Designing a minibinder for a Micromonospora DUF4286 family protein

Target sequence: MTAHRYAVLIALNEDDAEHWRGHVAADRVALTVEDSPRTVEGLRVTVVFVTPLAQRGERFCEVRAVLRRNLAKMRGASRAFHYLSEEPRP

Starting binder sequence: SKMTKEFKKLLKEAIKEIKDPKAKANMKDLIEEADENEKSPNALQIILALASVAIQELRKNRKKDPKVSDKYEKKFKEFSKKYEKEVANQ

Predicted complex (target, then binder):
Amino acid sequence: MTAHRYAVLIALNEDDAEHWRGHVAADRVALTVEDSPRTVEGLRVTVVFVTPLAQRGERFCEVRAVLRRNLAKMRGASRAFHYLSEEPRP
Amino acid sequence: SKMTKEFKKLLKEAIKEIKDPKAKANMKDLIEEADENEKSPNALQIILALASVAIQELRKNRKKDPKVSDKYEKKFKEFSKKYEKEVANQ
């Protein structure tokens, strides 16, 4: 009865997402500059990571709202969303 | 699975040493998430995502207890590195 549950990374753009790929384990990426919130529509999610840059994208609130709606049937949204701290790059 | 058991053991060890009640509760929540997703088709990938959450929680706790936080951040990073290829190949 258990379906696939996704770990989603919300990032600004592809470069931002690639930067974080080695630091968090996520199996879906949602970009906030260009992607339709449809890319995450209906996904069952367990964890959402939010990059420091993600809020700069004009689609951020839409992507967040879709994911919050998906989470409403599973867990409190505040525990599922993890806002990432910037990690120094070498 | 061996990976899941190892992850939960590491969480329980960290929980014993973490003094901040909020950080401790957040770590306990990760055990519950691992159990809730145990039968998911992607259960092992979810464990890697939860290890990323644990690392982020330890980074937030560093100001309060740098010694314990650094110790377990390192252990969770080693755990993730140990299993990342195995999970990608399943």
């Amino acid at each position: 009865m258990t379906a696939h549950r996704y770990a989603v990374l919300i990032a600004l753009n592809e470069d931002d997402a690639e930067h974080w790929r080695g630091h968090v384990a996520a199996d879906r990426v949602a970009l906030t500059v260009e992607d339709s919130p449809r890319t995450v529509e209906g996904l069952r999610v367990t964890v959402v990571f939010v990059t420091p840059l993600a809020q700069r994208g004009e689609r951020f609130c839409e992507v967040r709202a879709v994911l919050r709606r998906n989470l409403a049937k599973m867990r409190g949204a505040s525990r599922a969303f993890h806002y990432l701290s910037e990690e120094p790059r070498p | 699975s061996k990976m899941t058991k190892e992850f939960k053991k590491l969480l329980k060890e960290a929980i014993k040493e973490i003094k901040d009640p909020k950080a401790k509760a957040n770590m306990k929540d990760l055990i519950e998430e691992a159990d809730e997703n145990e039968k998911s088709p992607n259960a092992l990938q979810i464990i890697l995502a939860l290890a990323s959450v644990a690392i982020q929680e330890l980074r937030k706790n560093r100001k309060k207890d740098p010694k314990v936080s650094d110790k377990y951040e390192k252990k969770f990073k080693e755990f993730s590195k140990k299993y990342e290829k195995e999970v990608a190949n399943q």

All structures and binding outcomes here are predicted from models of the complex rather than measured.

1. Problem: What happens when Leu48, in the starting binder's third helix, is changed to Ile?

Solution: The substitution is predicted to diminish binding sharply. Leu48 only grazes target Ala25, and with Ile the binder has no reliable placement. So light a contact does not explain the loss, though Ile's branch near the backbone may disturb the helix. The starting design remains the template, the best design so far.

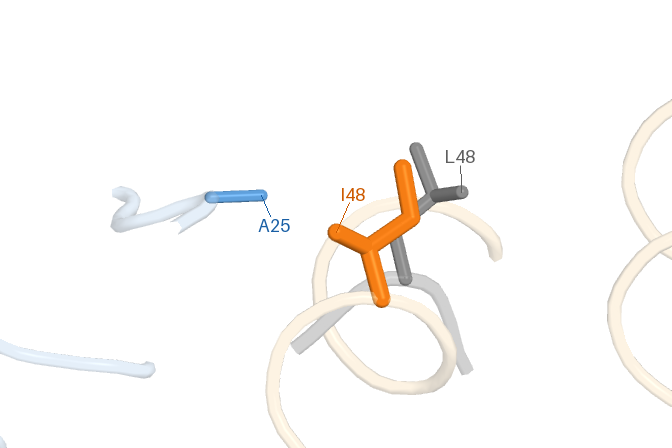
Leu48 to Ile near target Ala25, with the old side chain gray, the new one orange and target residues blue. These views use one predicted model apiece and draw its polar contacts as dashes; a bond that most other predictions lack is treated as absent in the text.

2. Problem: How does Glu33 to Gln, in the binder's second helix, affect the complex?

Solution: It is computed to be favorable. Glu33 hydrogen-bonds to target Thr46 and rests against Arg75, forming a salt bridge, whereas Gln only brushes target Thr46 and Val47. The contacts do not explain the gain, but a neutral amide may be cheaper to bury than a charge. This candidate becomes the template.

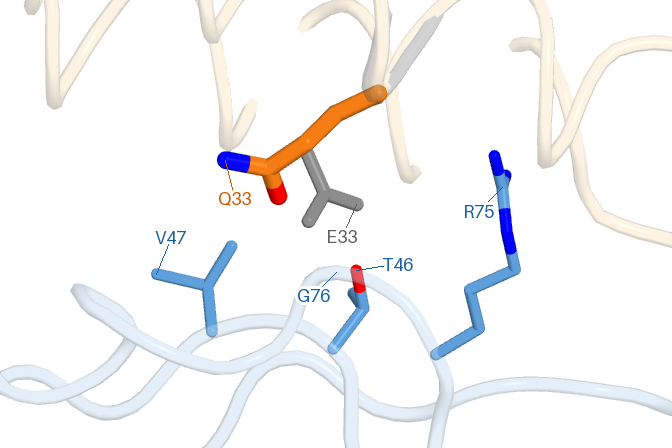
Glu33 to Gln with target Thr46, Val47, Arg75 and Gly76.

3. Problem: What follows from Arg59 to Glu in the binder's third helix?

Solution: Predicted binding is much weaker, and no dependable pose emerges. Arg59 lies against target Glu87 and forms a salt bridge with it. Reversing the charge probably turns that attraction into repulsion, so the template keeps Arg.

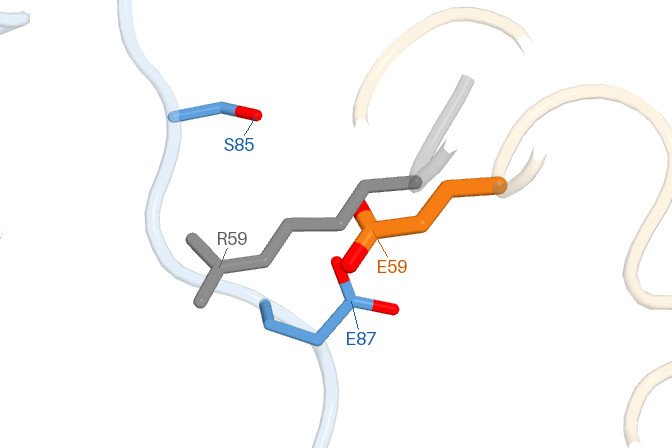
Arg59 to Glu, laid onto the earlier pose, with target Ser85 and Glu87.

4. Problem: How does Asp29 to Thr, in the binder's second helix, fare?

Solution: The candidate scores below the template. Asp29 leans on target Arg79 and pairs with its charge, while Thr makes no lasting contact. The binder also shifts, and its Arg59 no longer rests on target Glu87. The cost may lie in that movement as well as in the lost salt bridge. Asp stays.

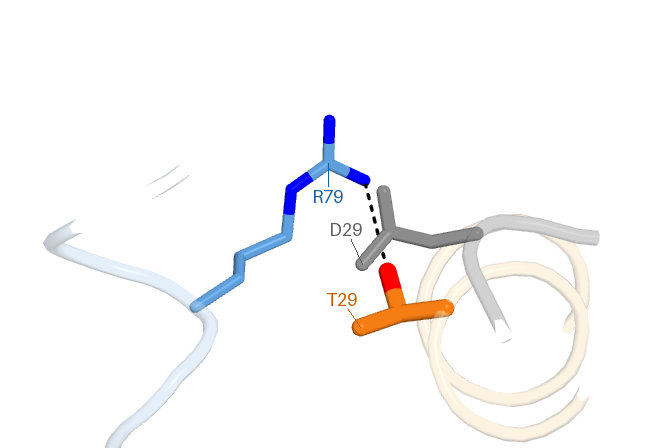
Asp29 to Thr beside target Arg79.

5. Problem: And if binder Asp29 is changed to Gln?

Solution: Predicted binding is about the same, and the template stands. Gln also gives up the salt bridge to target Arg79, merely skimming Ala77 and Ser78. That bridge therefore seems dispensable, and Thr's trouble may be its short, branched shape, which suits a helix less well.

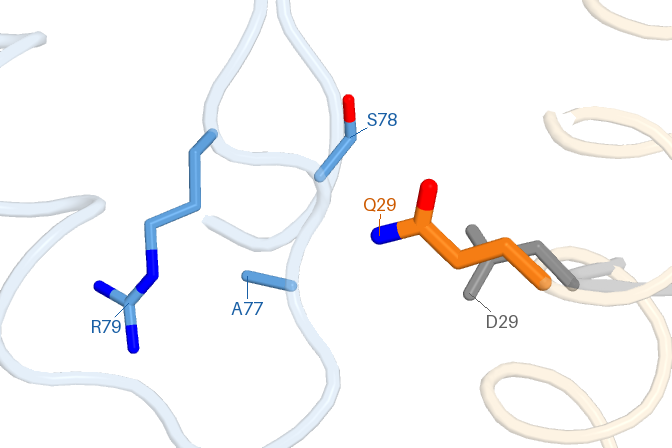
Asp29 to Gln with target Ala77, Ser78 and Arg79.

6. Problem: What is the effect of Asn42 to Glu, in the loop before the binder's third helix?

Solution: It is computed to be highly unfavorable. Asn42 sits against target His4 and hydrogen-bonds to both His4 and the backbone of Arg5. With Glu, the model cannot settle on a pose. Glu is longer and lacks the amide's hydrogen-bond donor, so it probably cannot reproduce this arrangement. Asn is retained.

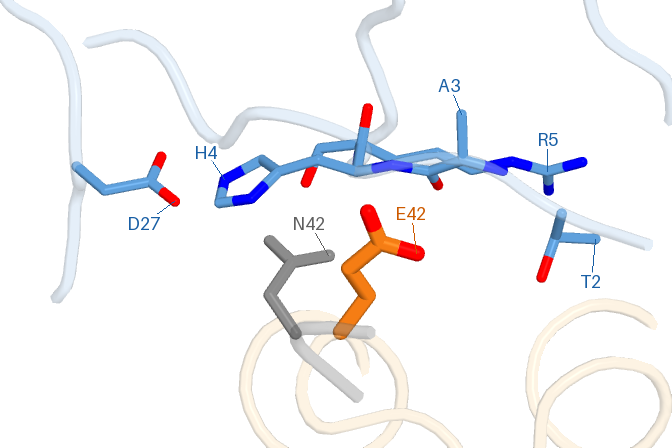
Asn42 to Glu, laid onto the earlier pose, with target His4, Arg5 and Asp27.

7. Problem: What does Gln56 to Val do in the binder's third helix?

Solution: It is predicted to boost binding. Gln56 presses against target Leu84, while Val only lightly meets Tyr83 and Leu84, and binder Ala49 loses its packing against target Phe49. Reduced contact is no explanation for a gain, though a compact nonpolar group may suit this greasy spot. Val56 joins Gln33 in the template.

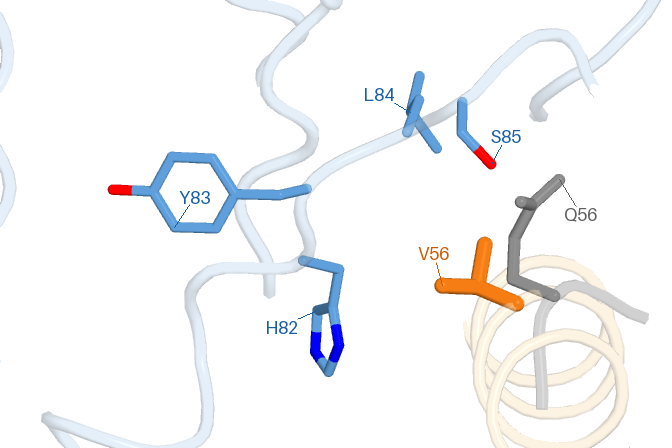
Gln56 to Val with target His82, Tyr83, Leu84 and Ser85.

8. Problem: How does the binder fare with Glu36 to Ser, Gln45 to Met and Ala49 to Phe together?

Solution: It scores far below the template, which is retained, and its placement becomes uncertain. Glu36, in the second helix, forms a salt bridge to target Arg75 that Ser cannot make. In the third helix, Gln45 grazes target Ala25 through Asp27, and Ala49 grazes target Ala7, Ala25 and Phe49. A new aromatic ring may crowd that space, but no substitution can be singled out.

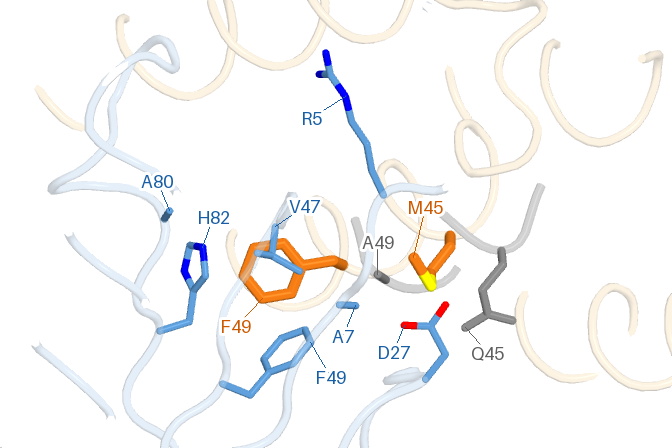
Ala49 to Phe and Gln45 to Met, laid onto the earlier pose, with target Ala7, Asp27, Val47 and Phe49.

9. Problem: What comes of combining Asp29 to Glu, Ala49 to Pro and Ser52 to Asn in the binder?

Solution: The set is predicted to diminish binding greatly, and is dropped. No convincing complex forms. In this template Asp29 and Ala49 make only faint contacts, but Ser52, in the third helix, nestles against target Val24 and Phe49 and hydrogen-bonds to the Ala25 backbone. Asn may be too large there, and Pro may kink the helix; the effects cannot be separated.

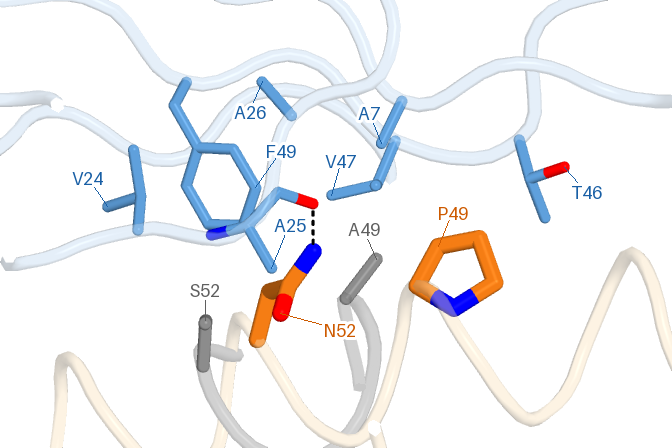
Ser52 to Asn and Ala49 to Pro with target Val24, Ala25, Val47 and Phe49.

10. Problem: Does Lys77 to Arg, in the binder's fourth helix, change anything?

Solution: It is computed to be roughly neutral. Neither side chain holds a contact with the target, and both are positive, so the interface likely sees little difference. The template keeps Lys.

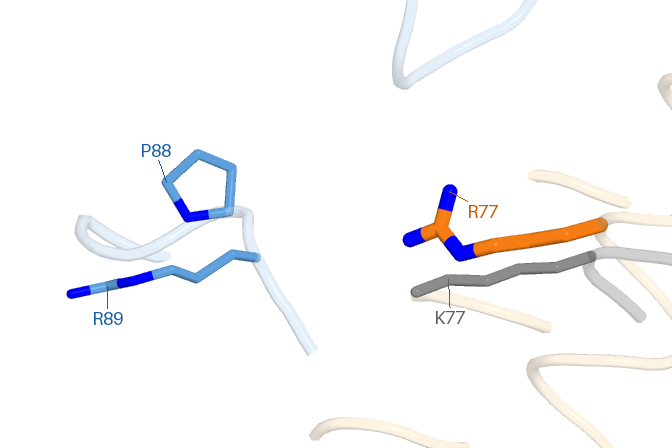
Lys77 to Arg with target Pro88 and Arg89.

11. Problem: What results from Glu36 to Asp, Gln45 to Met and Glu57 to Asp in the binder?

Solution: Predicted binding is stronger, and all three enter the template. Asp36 keeps the salt bridge to target Arg75 and now also lies against it. Met45 settles onto target Ala25, Ala26 and Asp27, which Gln only skimmed. In the third helix, Asp57 trades Glu's faint contact with target His82 for a salt bridge to Arg79.

Elsewhere, binder Asn26 now rests on and hydrogen-bonds to target Arg79, and binder Ala49 meets target Val47, although binder Ser40 loses a hydrogen bond to the target's Ala3 backbone. Better charge pairing and nonpolar packing may both contribute, but the credit belongs to the set.

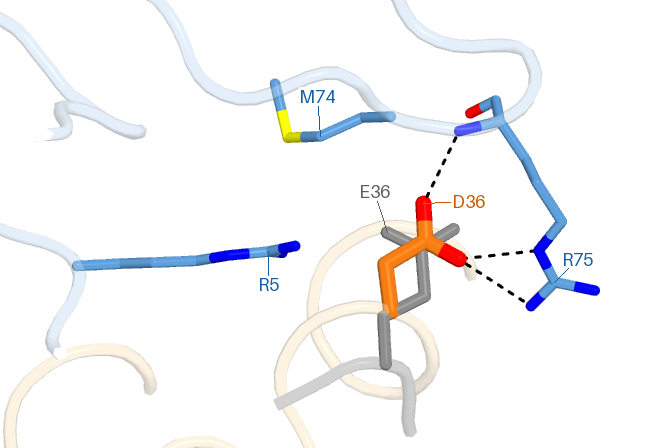
Glu36 to Asp with target Arg5, Met74 and Arg75.

12. Problem: What happens with binder substitutions Gln33 to Phe, Lys39 to Ser and Val53 to Gln?

Solution: Together they are computed to be strongly unfavorable, leaving no trustworthy pose. In the template, Gln33 now rests on target Met74, loop residue Lys39 brushes target Thr2, and third-helix Val53 fits against target Phe49 and His82. Bulk at 33 or polarity against those rings could be responsible. None is carried forward.

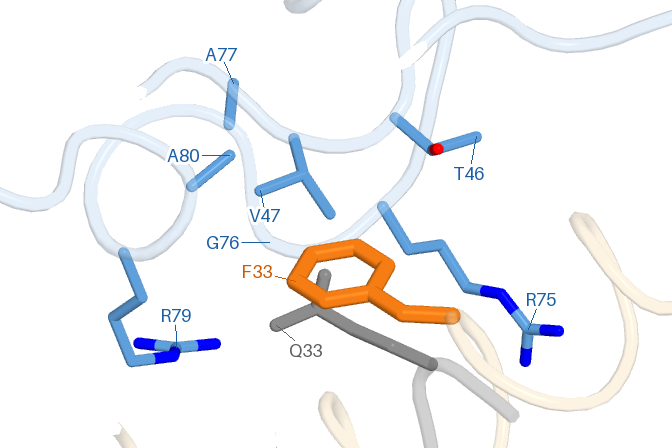
Gln33 to Phe with target Thr46, Val47, Arg75 and Arg79.

13. Problem: How do Asn37 to Phe, Ser52 to Arg and Val53 to Tyr work together in the binder?

Solution: Predicted binding is far weaker, with no clear docking position, so the template stands. Phe cannot make the hydrogen bond from second-helix Asn37 to target Arg5. Arg and Tyr add considerable bulk where Ser52 and Val53 already meet target Phe49. Crowding is plausible, though no single cause is isolated.

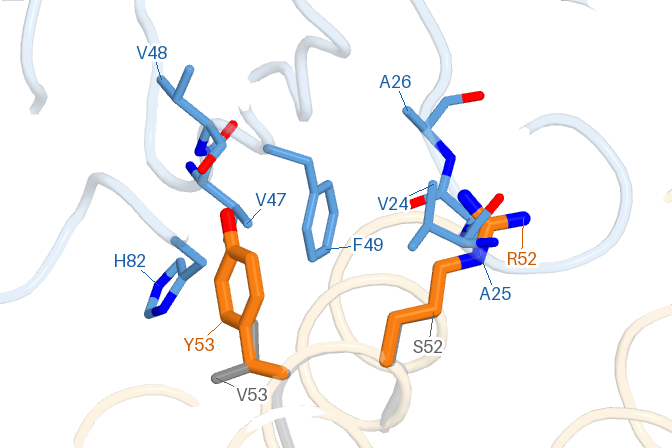
Val53 to Tyr and Ser52 to Arg, laid onto the earlier pose, with target Val24, Ala25, Phe49 and His82.

14. Problem: What does Glu32 to Tyr do in the binder's second helix?

Solution: The candidate scores about level with the template and is not adopted. Glu32 hardly reaches target Arg75, whereas Tyr lies against it. Aromatic rings often pair well with arginine, but here the added contact may only make up for the lost negative charge.

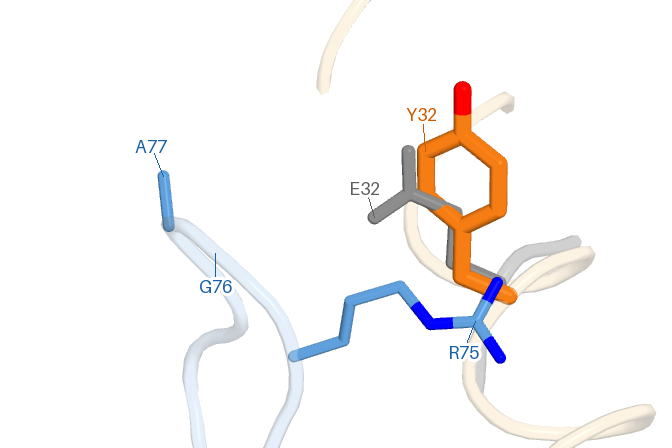
Glu32 to Tyr with target Arg75, Gly76 and Ala77.

15. Problem: What is the outcome of changing binder Val56 to Tyr?

Solution: The substitution is predicted to diminish binding, so Val stays. Tyr presses on target Leu84, which Val only grazes along with Tyr83. Gln also pressed on Leu84 and scored below Val, suggesting that a compact side chain matters more here than extra contact.

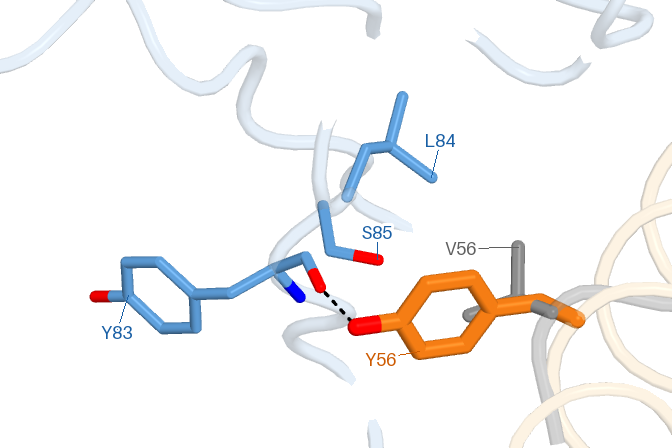
Val56 to Tyr with target Tyr83, Leu84 and Ser85.

16. Problem: How does the binder respond to Asn26 to Asp, Asn42 to Trp and Ser52 to Leu?

Solution: It scores far below the template, finds no reliable pose and is set aside. Second-helix Asn26 hydrogen-bonds to target Arg79, a partner Asp could in principle suit. Asn42 now bonds to target Asp27 as well as His4 and the Arg5 backbone, a network Trp is unlikely to preserve. Leu cannot supply Ser52's hydrogen bond to the target backbone. Any of the three may contribute.

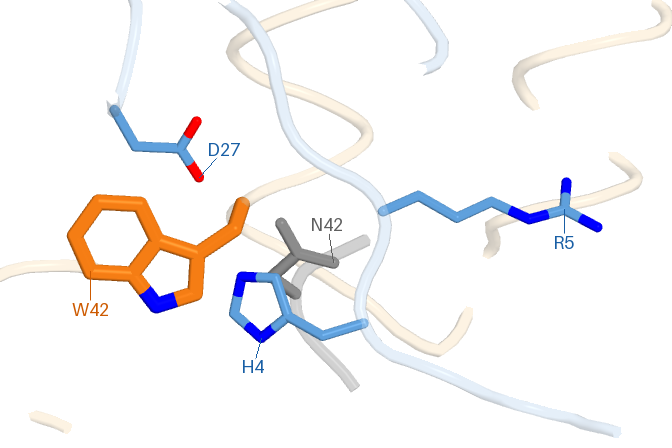
Asn42 to Trp, laid onto the earlier pose, with target His4, Arg5 and Asp27.

17. Problem: What does binder Ser52 to Ile do on its own?

Solution: It is computed to be very unfavorable, and the binder's position becomes uncertain. Target Val24 and Phe49 are nonpolar neighbors, but Ile is bulkier than Ser and has no hydroxyl for the Ala25 backbone. Every candidate with a larger residue here fares badly, consistent with a tight site, though only this one isolates the position. Ser is kept.

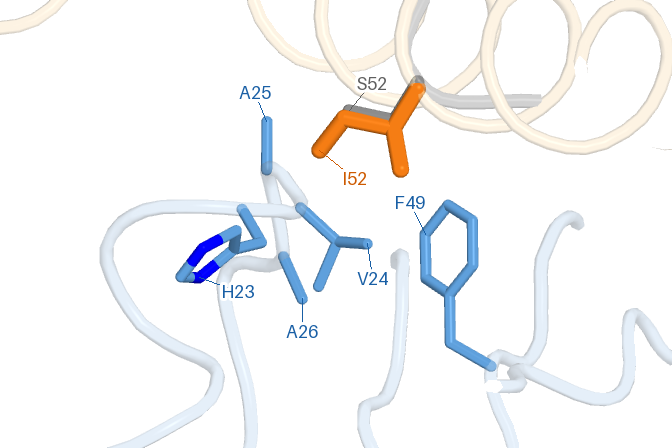
Ser52 to Ile, laid onto the earlier pose, with target Val24, Ala25 and Phe49.

The best design is candidate 11, which carries Glu33 to Gln, Glu36 to Asp, Gln45 to Met, Gln56 to Val and Glu57 to Asp. Its predicted binding is far stronger than the starting binder's, and its interface is modeled with confidence.

Final binder sequence: SKMTKEFKKLLKEAIKEIKDPKAKANMKDLIEQADDNEKSPNALMIILALASVAIVDLRKNRKKDPKVSDKYEKKFKEFSKKYEKEVANQ

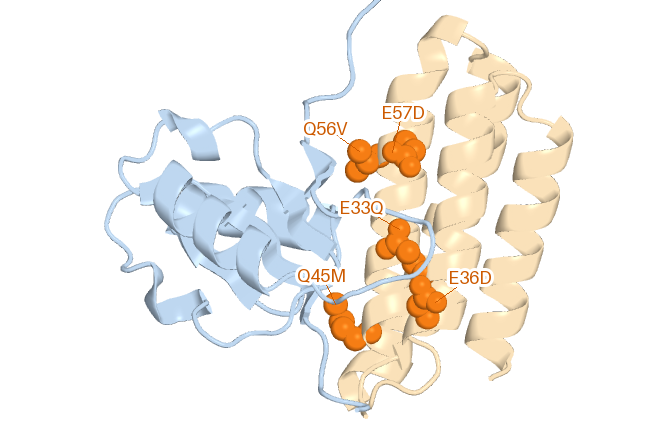
The whole final complex, with the target pale blue, the binder pale orange and the side chains that differ from the start as orange spheres.

What does this target want from a binder? The predictions favor a third helix with compact side chains against the target's strands: Ala49 on target Val47, Ser52 on target Val24 and Phe49 with a hydrogen bond to the Ala25 backbone, Val53 on target Phe49 and His82, and Val56 near target Leu84. Longer nonpolar residues fit alongside, with Met45 across target Ala25 through Asp27 and Ile46 on target Thr46.

Around this center, the favored design is largely polar. Binder Asn42 and Asn37 hydrogen-bond to the target's His4 and Arg5 segment, beside binder Pro41, and binder Lys60 bonds to the target's Tyr83 backbone. Binder Asp36 pairs with target Arg75, and binder Asp57 and Asn26 engage target Arg79, while neutral Gln is preferred to Glu at binder position 33.

The predictions argue against added bulk at binder positions 52 and 56, against replacing Asn42, and against Ile at 48 or Thr at 29. They also disfavor Glu at 59, probably because of target Glu87, which already has the binder's like-charged Glu73 nearby.